Nanobody mutations against an ASCH domain-containing protein

Target, the ASCH domain-containing protein: MKALTVQQPWAWAIMHGGKTIENRTQNWKYRGPLAIHAGARWSDRGAVSEVVDDAWAKHGGGRVRWDRLGFPMGAIVGVVDLVDVHPESGCCTPWGESAYVEHGGRERRRIVHLVLENPRPLPAPYPCSGALGLWTPPQDIVDHLVTESAGIG

Starting nanobody, numbered sequentially along the chain: QVQLQESGGGLVQAGDSLRLSCAASGRTFSIYVMGWFRQAPGKEREFVAGIRLSDGGTHYADFVKGRFTISRDNVKNTVYLQMNSLKPEDTAVYYCAAGHWVPGVESPSQWSYWGQGTQVTVSS

The predicted pose of the binder on its target:
């Protein structure tokens, strides 16, 4: 099982907010179960995103104000299925972006859309460190995720 | 399975201070946020304060106005509510709450675990 580190509130949006597309610049070959790890850093861009605000209004509690306090960080929060990866081509709105993402002075790369399905939130987040890109959790974490996600569709 | 036990309630005079404690036990490794609610007779349960256990980030209800401070001891799995400048309108049962994922911290329905409550009474 592979994992991907995602900043909050984007990780919430994947697990609970109907976010079906993750935007990256690597065209990974992996398909299958993908653990979503909420990173240690908060995304200010995500916090002011109109798409996230719409998702909160629809899925998160309506008129209840959200607060960054209540979002798990530094933890795996659930599992999804990574079913497709394709280059951006004016597709996958509203979650799919078309804007270029620059990575530390390297050549600019076209955005790719990771298509995510079947979000399965953990009953309780699992604390652990993340990593850049697509990474493999330690086996004890993988075993925990398989056990905790097996009974929940 | 998380159990929460409040302590430290009692009867005090207006202007006094009081410190509440809430100890968590059971499967506590994944509790990310703890907090305090209060309920006066005939009133709805209302949010007082919350703390994220990973980094100590806090959120307070507007009525607190700097009078209350929430803090944590992660070694003991305990949070505290320091209540200063107490007023008769602070009289309530104070409940500890805990959760794994509580994006709407002021909503009681977002919290997974609850303590039994501890009475705080402030006389004039």
């Amino acid at each position: 099982m592979k994992a991907l580190t995602v900043q909050q509130p984007w990780a919430w949006a994947i697990m609970h907010g109907g976010k079906t597309i993750e935007n990256r610049t690597q065209n990974w070959k992996y398909r299958g179960p993908l653990a979503i790890h909420a990173g240690a850093r908060w995304s200010d861009r995500g916090a002011v995103s109109e798409v996230v605000d719409d998702a909160w209004a629809k899925h998160g509690g309506g008129r209840v104000r959200w607060d960054r306090l209540g979002f798990p960080m530094g933890a795996i929060v659930g599992v999804v299925d990574l079913v497709d990866v394709h280059p951006e081509s004016g597709c996958c709105t509203p979650w799919g972006e078309s804007a270029y993402v620059e990575h530390g002075g390297r050549e600019r790369r076209r955005i790719v859309h990771l298509v995510l399905e079947n979000p399965r939130p953990l009953p309780a987040p699992y604390p652990c460190s993340g990593a850049l890109g697509l990474w493999t959790p330690p086996q004890d974490i993988v075993d925990h995720l398989v056990t905790e996600s097996a009974g929940i569709g | 399975q998380v159990q929460l036990q409040e302590s430290g309630g009692g009867l005090v005079q207006a202007g006094d201070s009081l410190r509440l404690s809430c100890a968590a036990s059971g499967r506590t490794f994944s509790i990310y946020v703890m907090g305090w609610f209060r309920q006066a007779p005939g009133k709805e349960r209302e949010f007082v304060a919350g703390i994220r256990l990973s980094d100590g980030g806090t959120h307070y209800a507007d009525f607190v106005k700097g009078r209350f401070t929430i803090s944590r001891d992660n070694v003991k799995n305990t949070v505290y509510l320091q209540m200063n400048s107490l007023k008769p309108e602070d009289t309530a049962v104070y409940y500890c709450a805990a959760g794994h994922w509580v994006p709407g911290v002021e909503s009681p329905s977002q919290w997974s675990y609850w303590g039994q409550g501890t009475q705080v009474t402030v006389s004039s």

All structures and binding effects described here are computed predictions, not measurements.

The first design combines P103F and S107A in CDR3, and predicted affinity falls against the starting nanobody, which remains the reference, meaning the best design so far. P103 rests on target W56 and F71 and makes a backbone hydrogen bond to D67, while binder S107 lies against target V64. The mutant cannot be placed reliably on the target, so neither the larger ring nor the missing hydroxyl can be singled out.

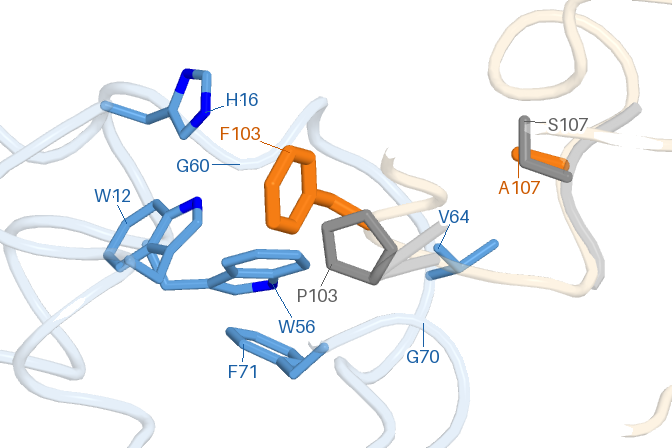
P103F and S107A, with old side chains in gray, new ones in orange, and target residues including W56, V64 and F71 in blue. Only one of the repeated predictions is pictured each time, with dashes for its possible hydrogen bonds; the text goes by what most predictions agree on, which may be fewer bonds.

H100T, also in CDR3, comes out ahead in the prediction and becomes the reference. The histidine lies against A124 and P125 in a target loop, whereas threonine keeps only P125. A compact side chain may suit this spot better than an imidazole, though the contacts alone do not explain the gain.

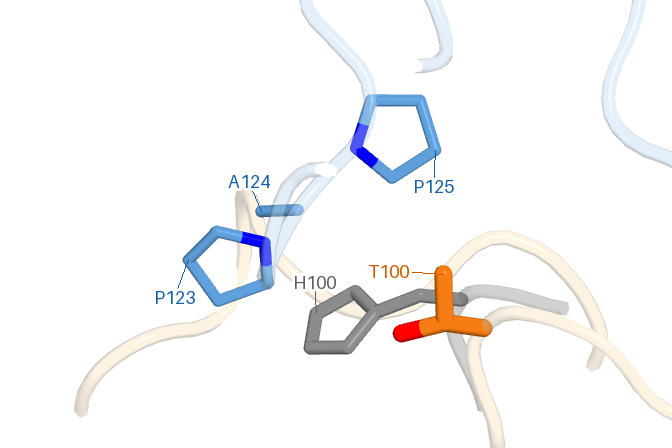
H100T beside target P123, A124 and P125.

V105Y in CDR3 is predicted to weaken binding and is set aside. Valine sits against target D67 and L69. Tyrosine keeps both and adds packing and a hydrogen bond with target R65. Elsewhere, binder Y32 gains contacts with target F71 and M73, while binder P103 loses its backbone hydrogen bond to target D67. This mixed exchange offers no clear reason for the decline.

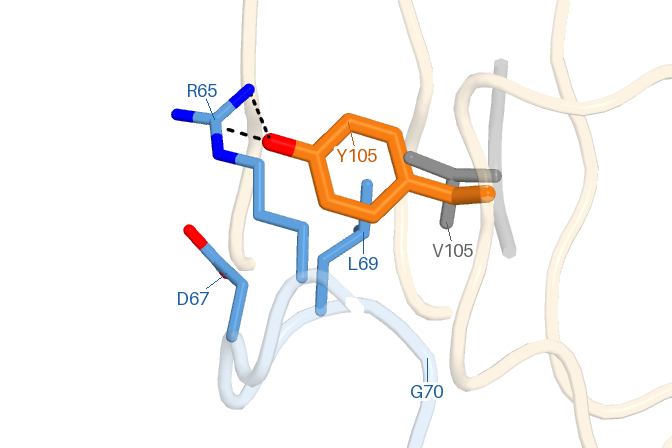
V105Y with target R65, D67, L69 and G70.

With S30G in CDR1 and G104H in CDR3, predicted affinity falls sharply. In the reference, S30 touches target A124, and G104 just grazes target W56, V64, R65 and W66. The mutant yields no trustworthy complex. Histidine may be too large for the space around the glycine, but the loss of the serine side chain could also contribute.

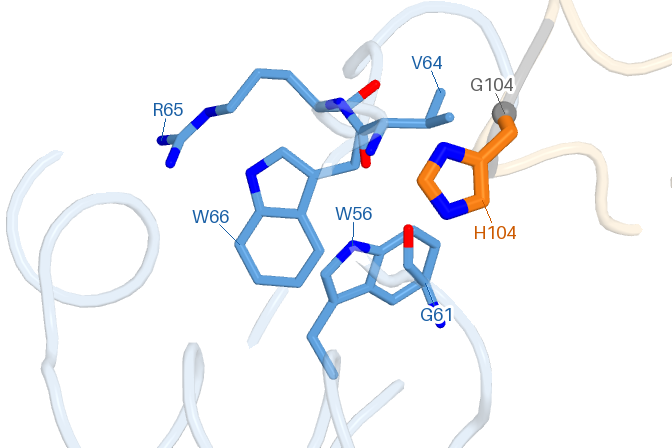
G104H among target W56, V64, R65 and W66.

The design pairing R52L in CDR2 with V102N in CDR3 comes out far behind in the prediction. R52 hydrogen-bonds to the backbone of target R68 and L69, and binder V102 pairs its backbone with that of target G70. Leucine cannot make the arginine's side-chain bonds, and asparagine may change the loop's conformational preferences. With the mutant's placement uncertain, either could be responsible.

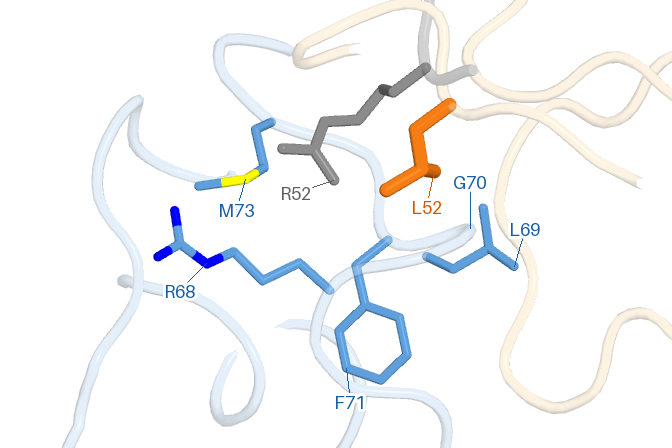
R52L near target R68, L69, G70 and F71.

Y32W in CDR1 is predicted to strengthen binding, and it joins H100T in the reference. Just before the change, the tyrosine contacts target P72 and P125; tryptophan covers these and also reaches A75 and P127. Proline rings make good partners for an aromatic face, and the broader indole probably spans this nonpolar patch more fully.

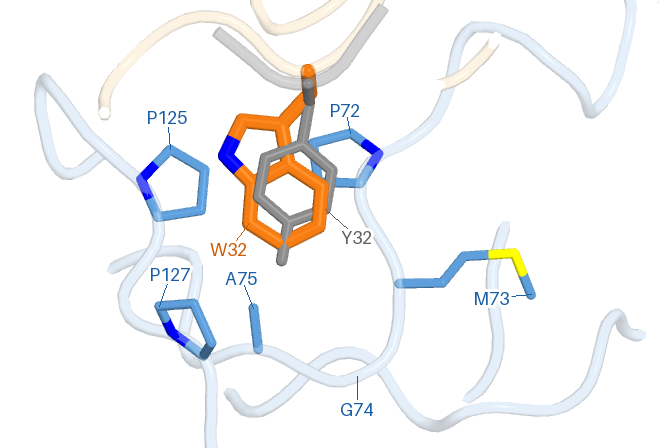
Y32W against target P72, A75, P125 and P127.

Predicted affinity falls steeply with V102L in CDR3. The backbone hydrogen bond to target G70 survives, but the neighbouring binder residue, W101, loses its contact with target F71. One reading is that the beta-branched valine helps shape the loop and seat the tryptophan, a job that leucine does poorly despite its similar chemistry.

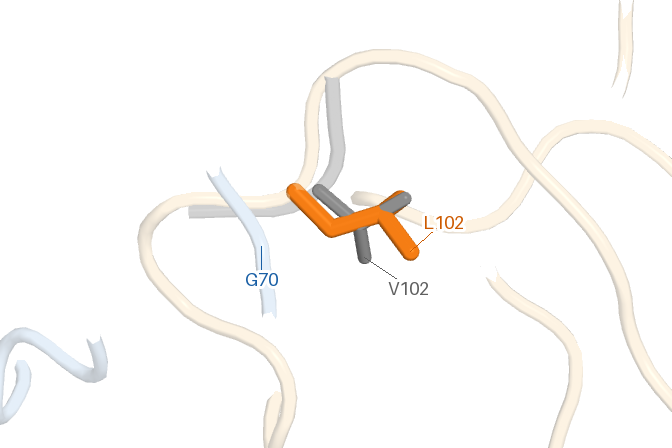
V102L next to target G70.

Q110Y, later in CDR3, is predicted to weaken binding greatly. Glutamine lies against W56 on a target helix, and tyrosine keeps that contact while adding V64. Nothing in these contacts accounts for so large a loss, and touching more of the target is evidently no guarantee of a better prediction.

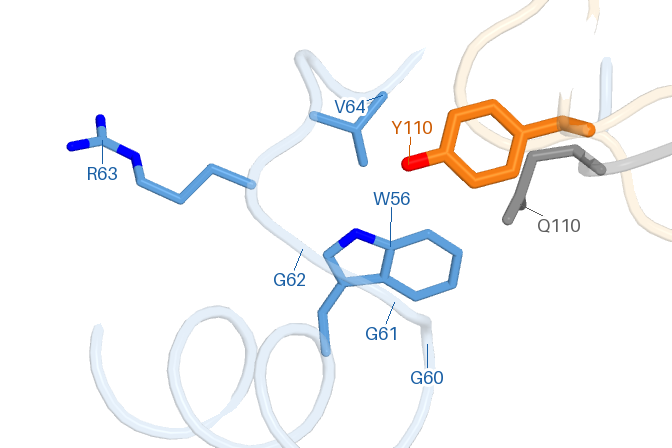
Q110Y with target W56, R63 and V64.

S30N in CDR1 together with P103L in CDR3 comes out behind in the prediction. Where serine rests on target A124, asparagine only brushes P123 and A124. Leucine retains the proline's contacts with target W56, F71 and the D67 backbone, and extends to W12. The cost may lie in the looser CDR1 contact or in giving up proline's restraint on the loop; the pair cannot tell us which.

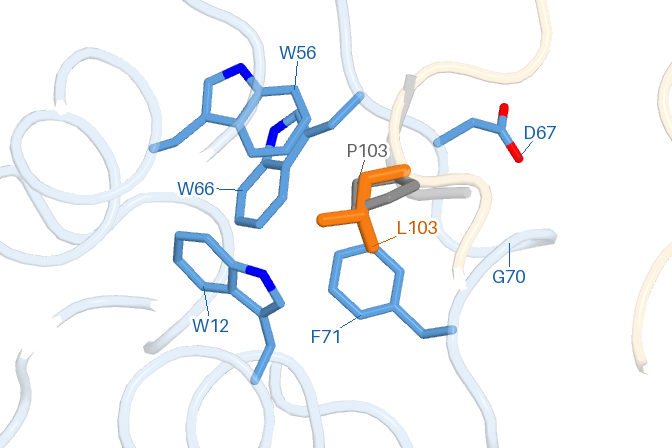
P103L among target W12, W56, D67 and F71.

For G104F in CDR3, predicted affinity falls. The phenyl ring presses against target W56, V64 and R65, which glycine hardly reaches. Binder P103 gains target W66, but binder S107 loses V64. Plausibly the loop has to adjust to house a side chain here, and the adjustment costs more than the new packing returns.

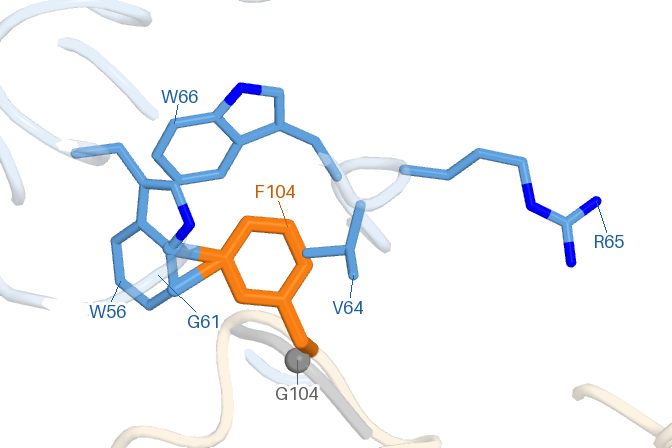
G104F beside target W56, V64, R65 and W66.

R27Y in CDR1 with T100V in CDR3 leaves predicted affinity essentially unchanged, so the reference keeps R27 and T100. Position 27 stays at the fringe, trading a glancing contact with target P123 for one with A124. Valine meets target P125 just as the similarly shaped threonine does. Unless the mutations offset each other, the threonine hydroxyl seems to matter little.

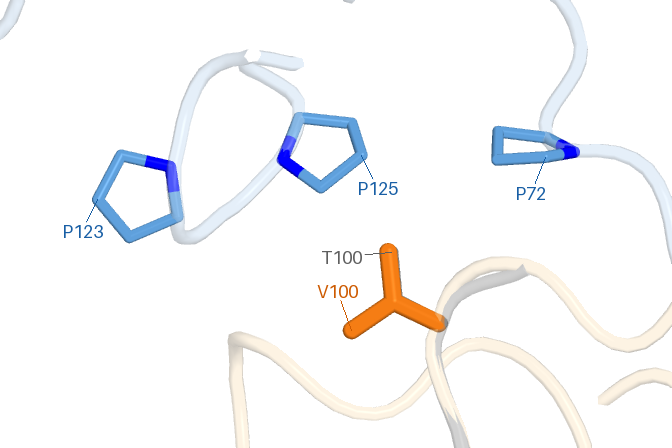
T100V with target P72, P123 and P125.

R52Y in CDR2 comes out far behind in the prediction. The mutation removes the arginine that lies on target L69 and bonds to the backbone of R68 and L69, and no dependable binding mode emerges for the tyrosine. A bulky, rigid ring may fit poorly against this stretch of target loop.

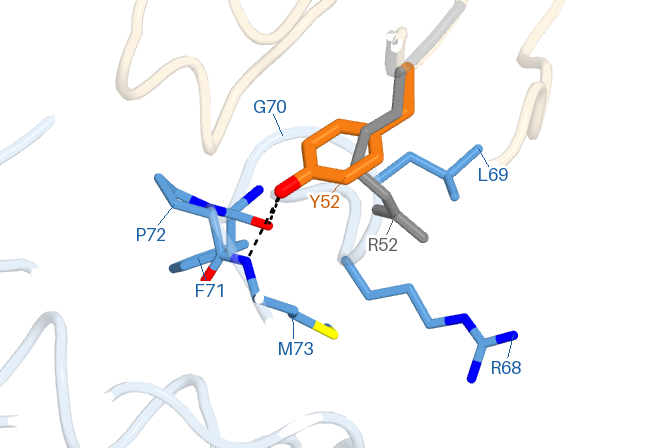
R52Y near target R68, L69, F71 and M73.

W32I in CDR1 is predicted to weaken binding. Isoleucine holds target P72 and picks up F71, but gives up A75, P125 and P127, and binder T100 also comes off target P125. This supports the idea that position 32 needs a broad, flat side chain to bridge the target's proline-bearing loops.

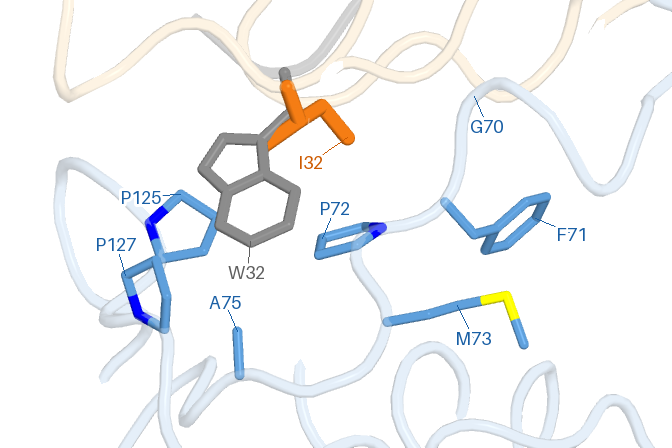
W32I with target F71, P72, A75, P125 and P127.

When F29L in CDR1 is combined with V105Y in CDR3, predicted affinity rises, and both enter the reference. Leucine largely withdraws from target A124, where the phenylalanine rests. Tyrosine keeps the valine's packing with target D67 and L69 and hydrogen-bonds to D67. Binder W101 gains target A11, and binder R52 exchanges its bond to the target L69 backbone for contact with R68, bringing like charges together. Binder P103 again loses its bond to target D67, and binder S107 leaves target V64.

V105Y alone fares worse in the earlier design, where it bonds to target R65 instead. The difference could come from F29L, from the W32 now present, or from the combination.

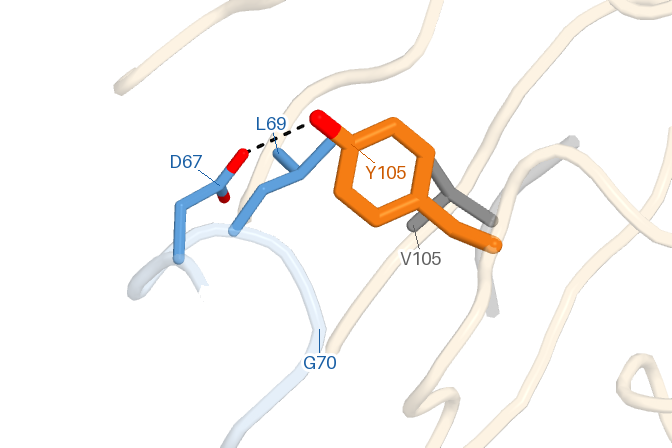
V105Y beside target D67, L69 and G70.

W101Y and Q110M, both in CDR3, are predicted to weaken binding substantially. W101 nestles among target A11, W12, M15, H16, F71, P72 and V77 and hydrogen-bonds to H16. The smaller tyrosine loses A11, M15, V77 and that bond, while methionine preserves the glutamine's contact with target W56. Binder V33 and Y105 also lose interactions, although R52 regains its bond to target L69. An underfilled pocket is the likeliest explanation, but a share for Q110M cannot be excluded.

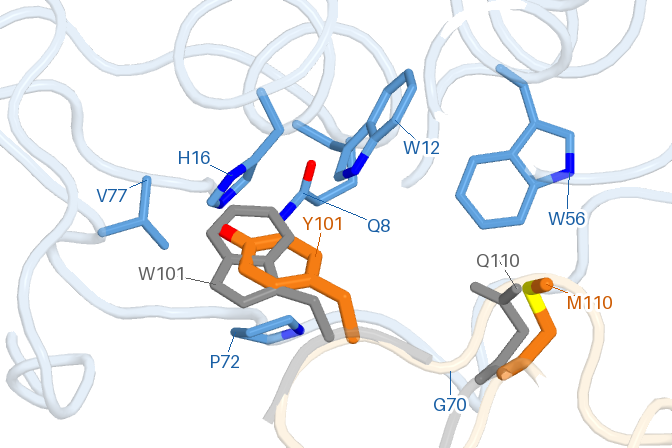
W101Y and Q110M with target W12, H16, W56, P72 and V77.

The reversion L29F in CDR1, made with G104E in CDR3, comes out far behind in the prediction. Phenylalanine returns to target A124. Glutamate, replacing a glycine that only skims target V64, lies against W56 and V64 and hydrogen-bonds to W56 and the G62 backbone. Meanwhile binder W101 loses target A11 and M15, and binder V33 loses target G70. A side chain at 104 may pull the tryptophan partly out of its pocket, although the mutations are not tested separately.

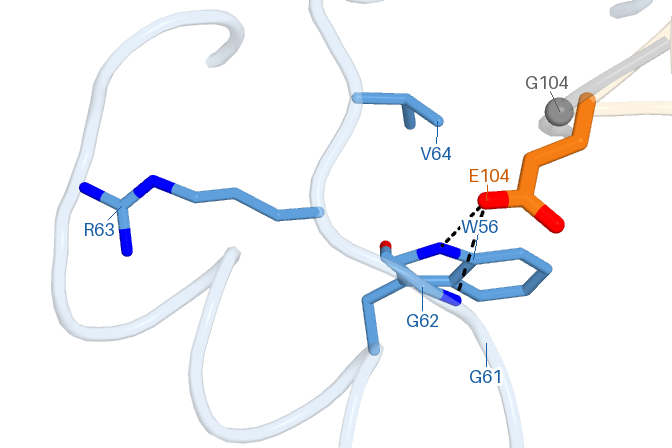
G104E among target W56, G62 and V64.

With R52S and G57I in CDR2, predicted affinity rises, and this design becomes the reference. Serine gives up the arginine's hydrogen bond to the target R68 backbone, ends the close approach of positive charges, and settles against L69. Isoleucine lies along target R68, whereas glycine only grazes L69. Binder D55 now forms a salt bridge with target R68, and binder H59 and Y105 pack against target R65. A small residue at 52 may free target R68 for better partners without the bulk of leucine or tyrosine, but the credit belongs to the pair.

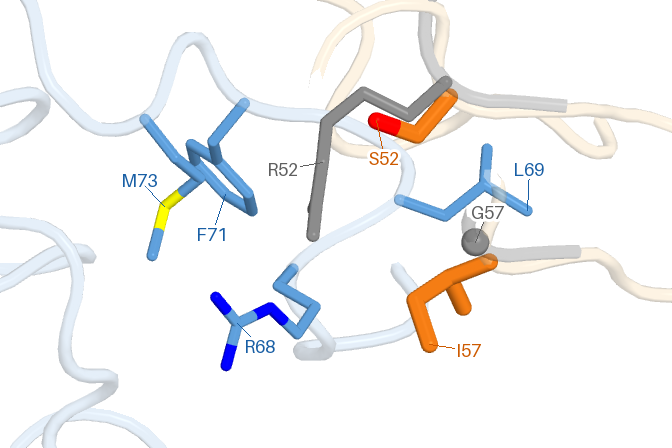
R52S and G57I with target R68, L69, F71 and M73.

That design is the best overall. It carries F29L, Y32W, R52S, G57I, H100T and V105Y, has a confidently modelled interface, and comes out far ahead of the starting nanobody in the prediction.

Final nanobody: QVQLQESGGGLVQAGDSLRLSCAASGRTLSIWVMGWFRQAPGKEREFVAGISLSDGITHYADFVKGRFTISRDNVKNTVYLQMNSLKPEDTAVYYCAAGTWVPGYESPSQWSYWGQGTQVTVSS

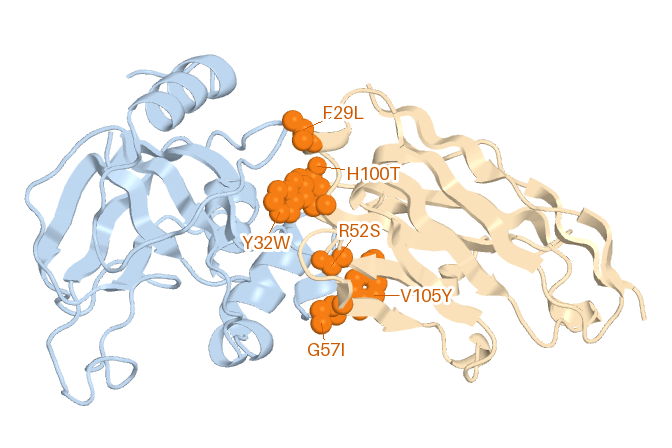
The whole final complex, with the target in pale blue, the binder in pale orange and side chains that differ from the start as orange spheres.

Against this target, the predictions favor large aromatic side chains on the nonpolar patches: binder W101 in the pocket lined by target W12, M15, H16, F71 and V77, and binder W32 across target P72, A75, P125 and P127. Around W101 they favor a compact threonine or valine at 100 and an unchanged V102, P103 and G104, which probably set the loop's shape against target G70, F71 and W56.

Along the target's charged loop, the favored binder is more polar. Its D55 pairs with target R68, its E106 with target R63 and R65, and its H59 hydrogen-bonds to target R65. A small S52 is favored together with a hydrophobic I57, and Y105, bonded to target D67, is favored in the company of binder L29 and W32.

The predictions argue against tyrosine at binder positions 52 or 110, isoleucine at 32 and leucine at 102. Every design that replaces W101, P103 or G104 also falls behind, though most of these carry a second mutation. Added contacts often fail to raise predicted affinity, so it is worth checking whether a mutation leaves the binder's W32 and W101 fully seated.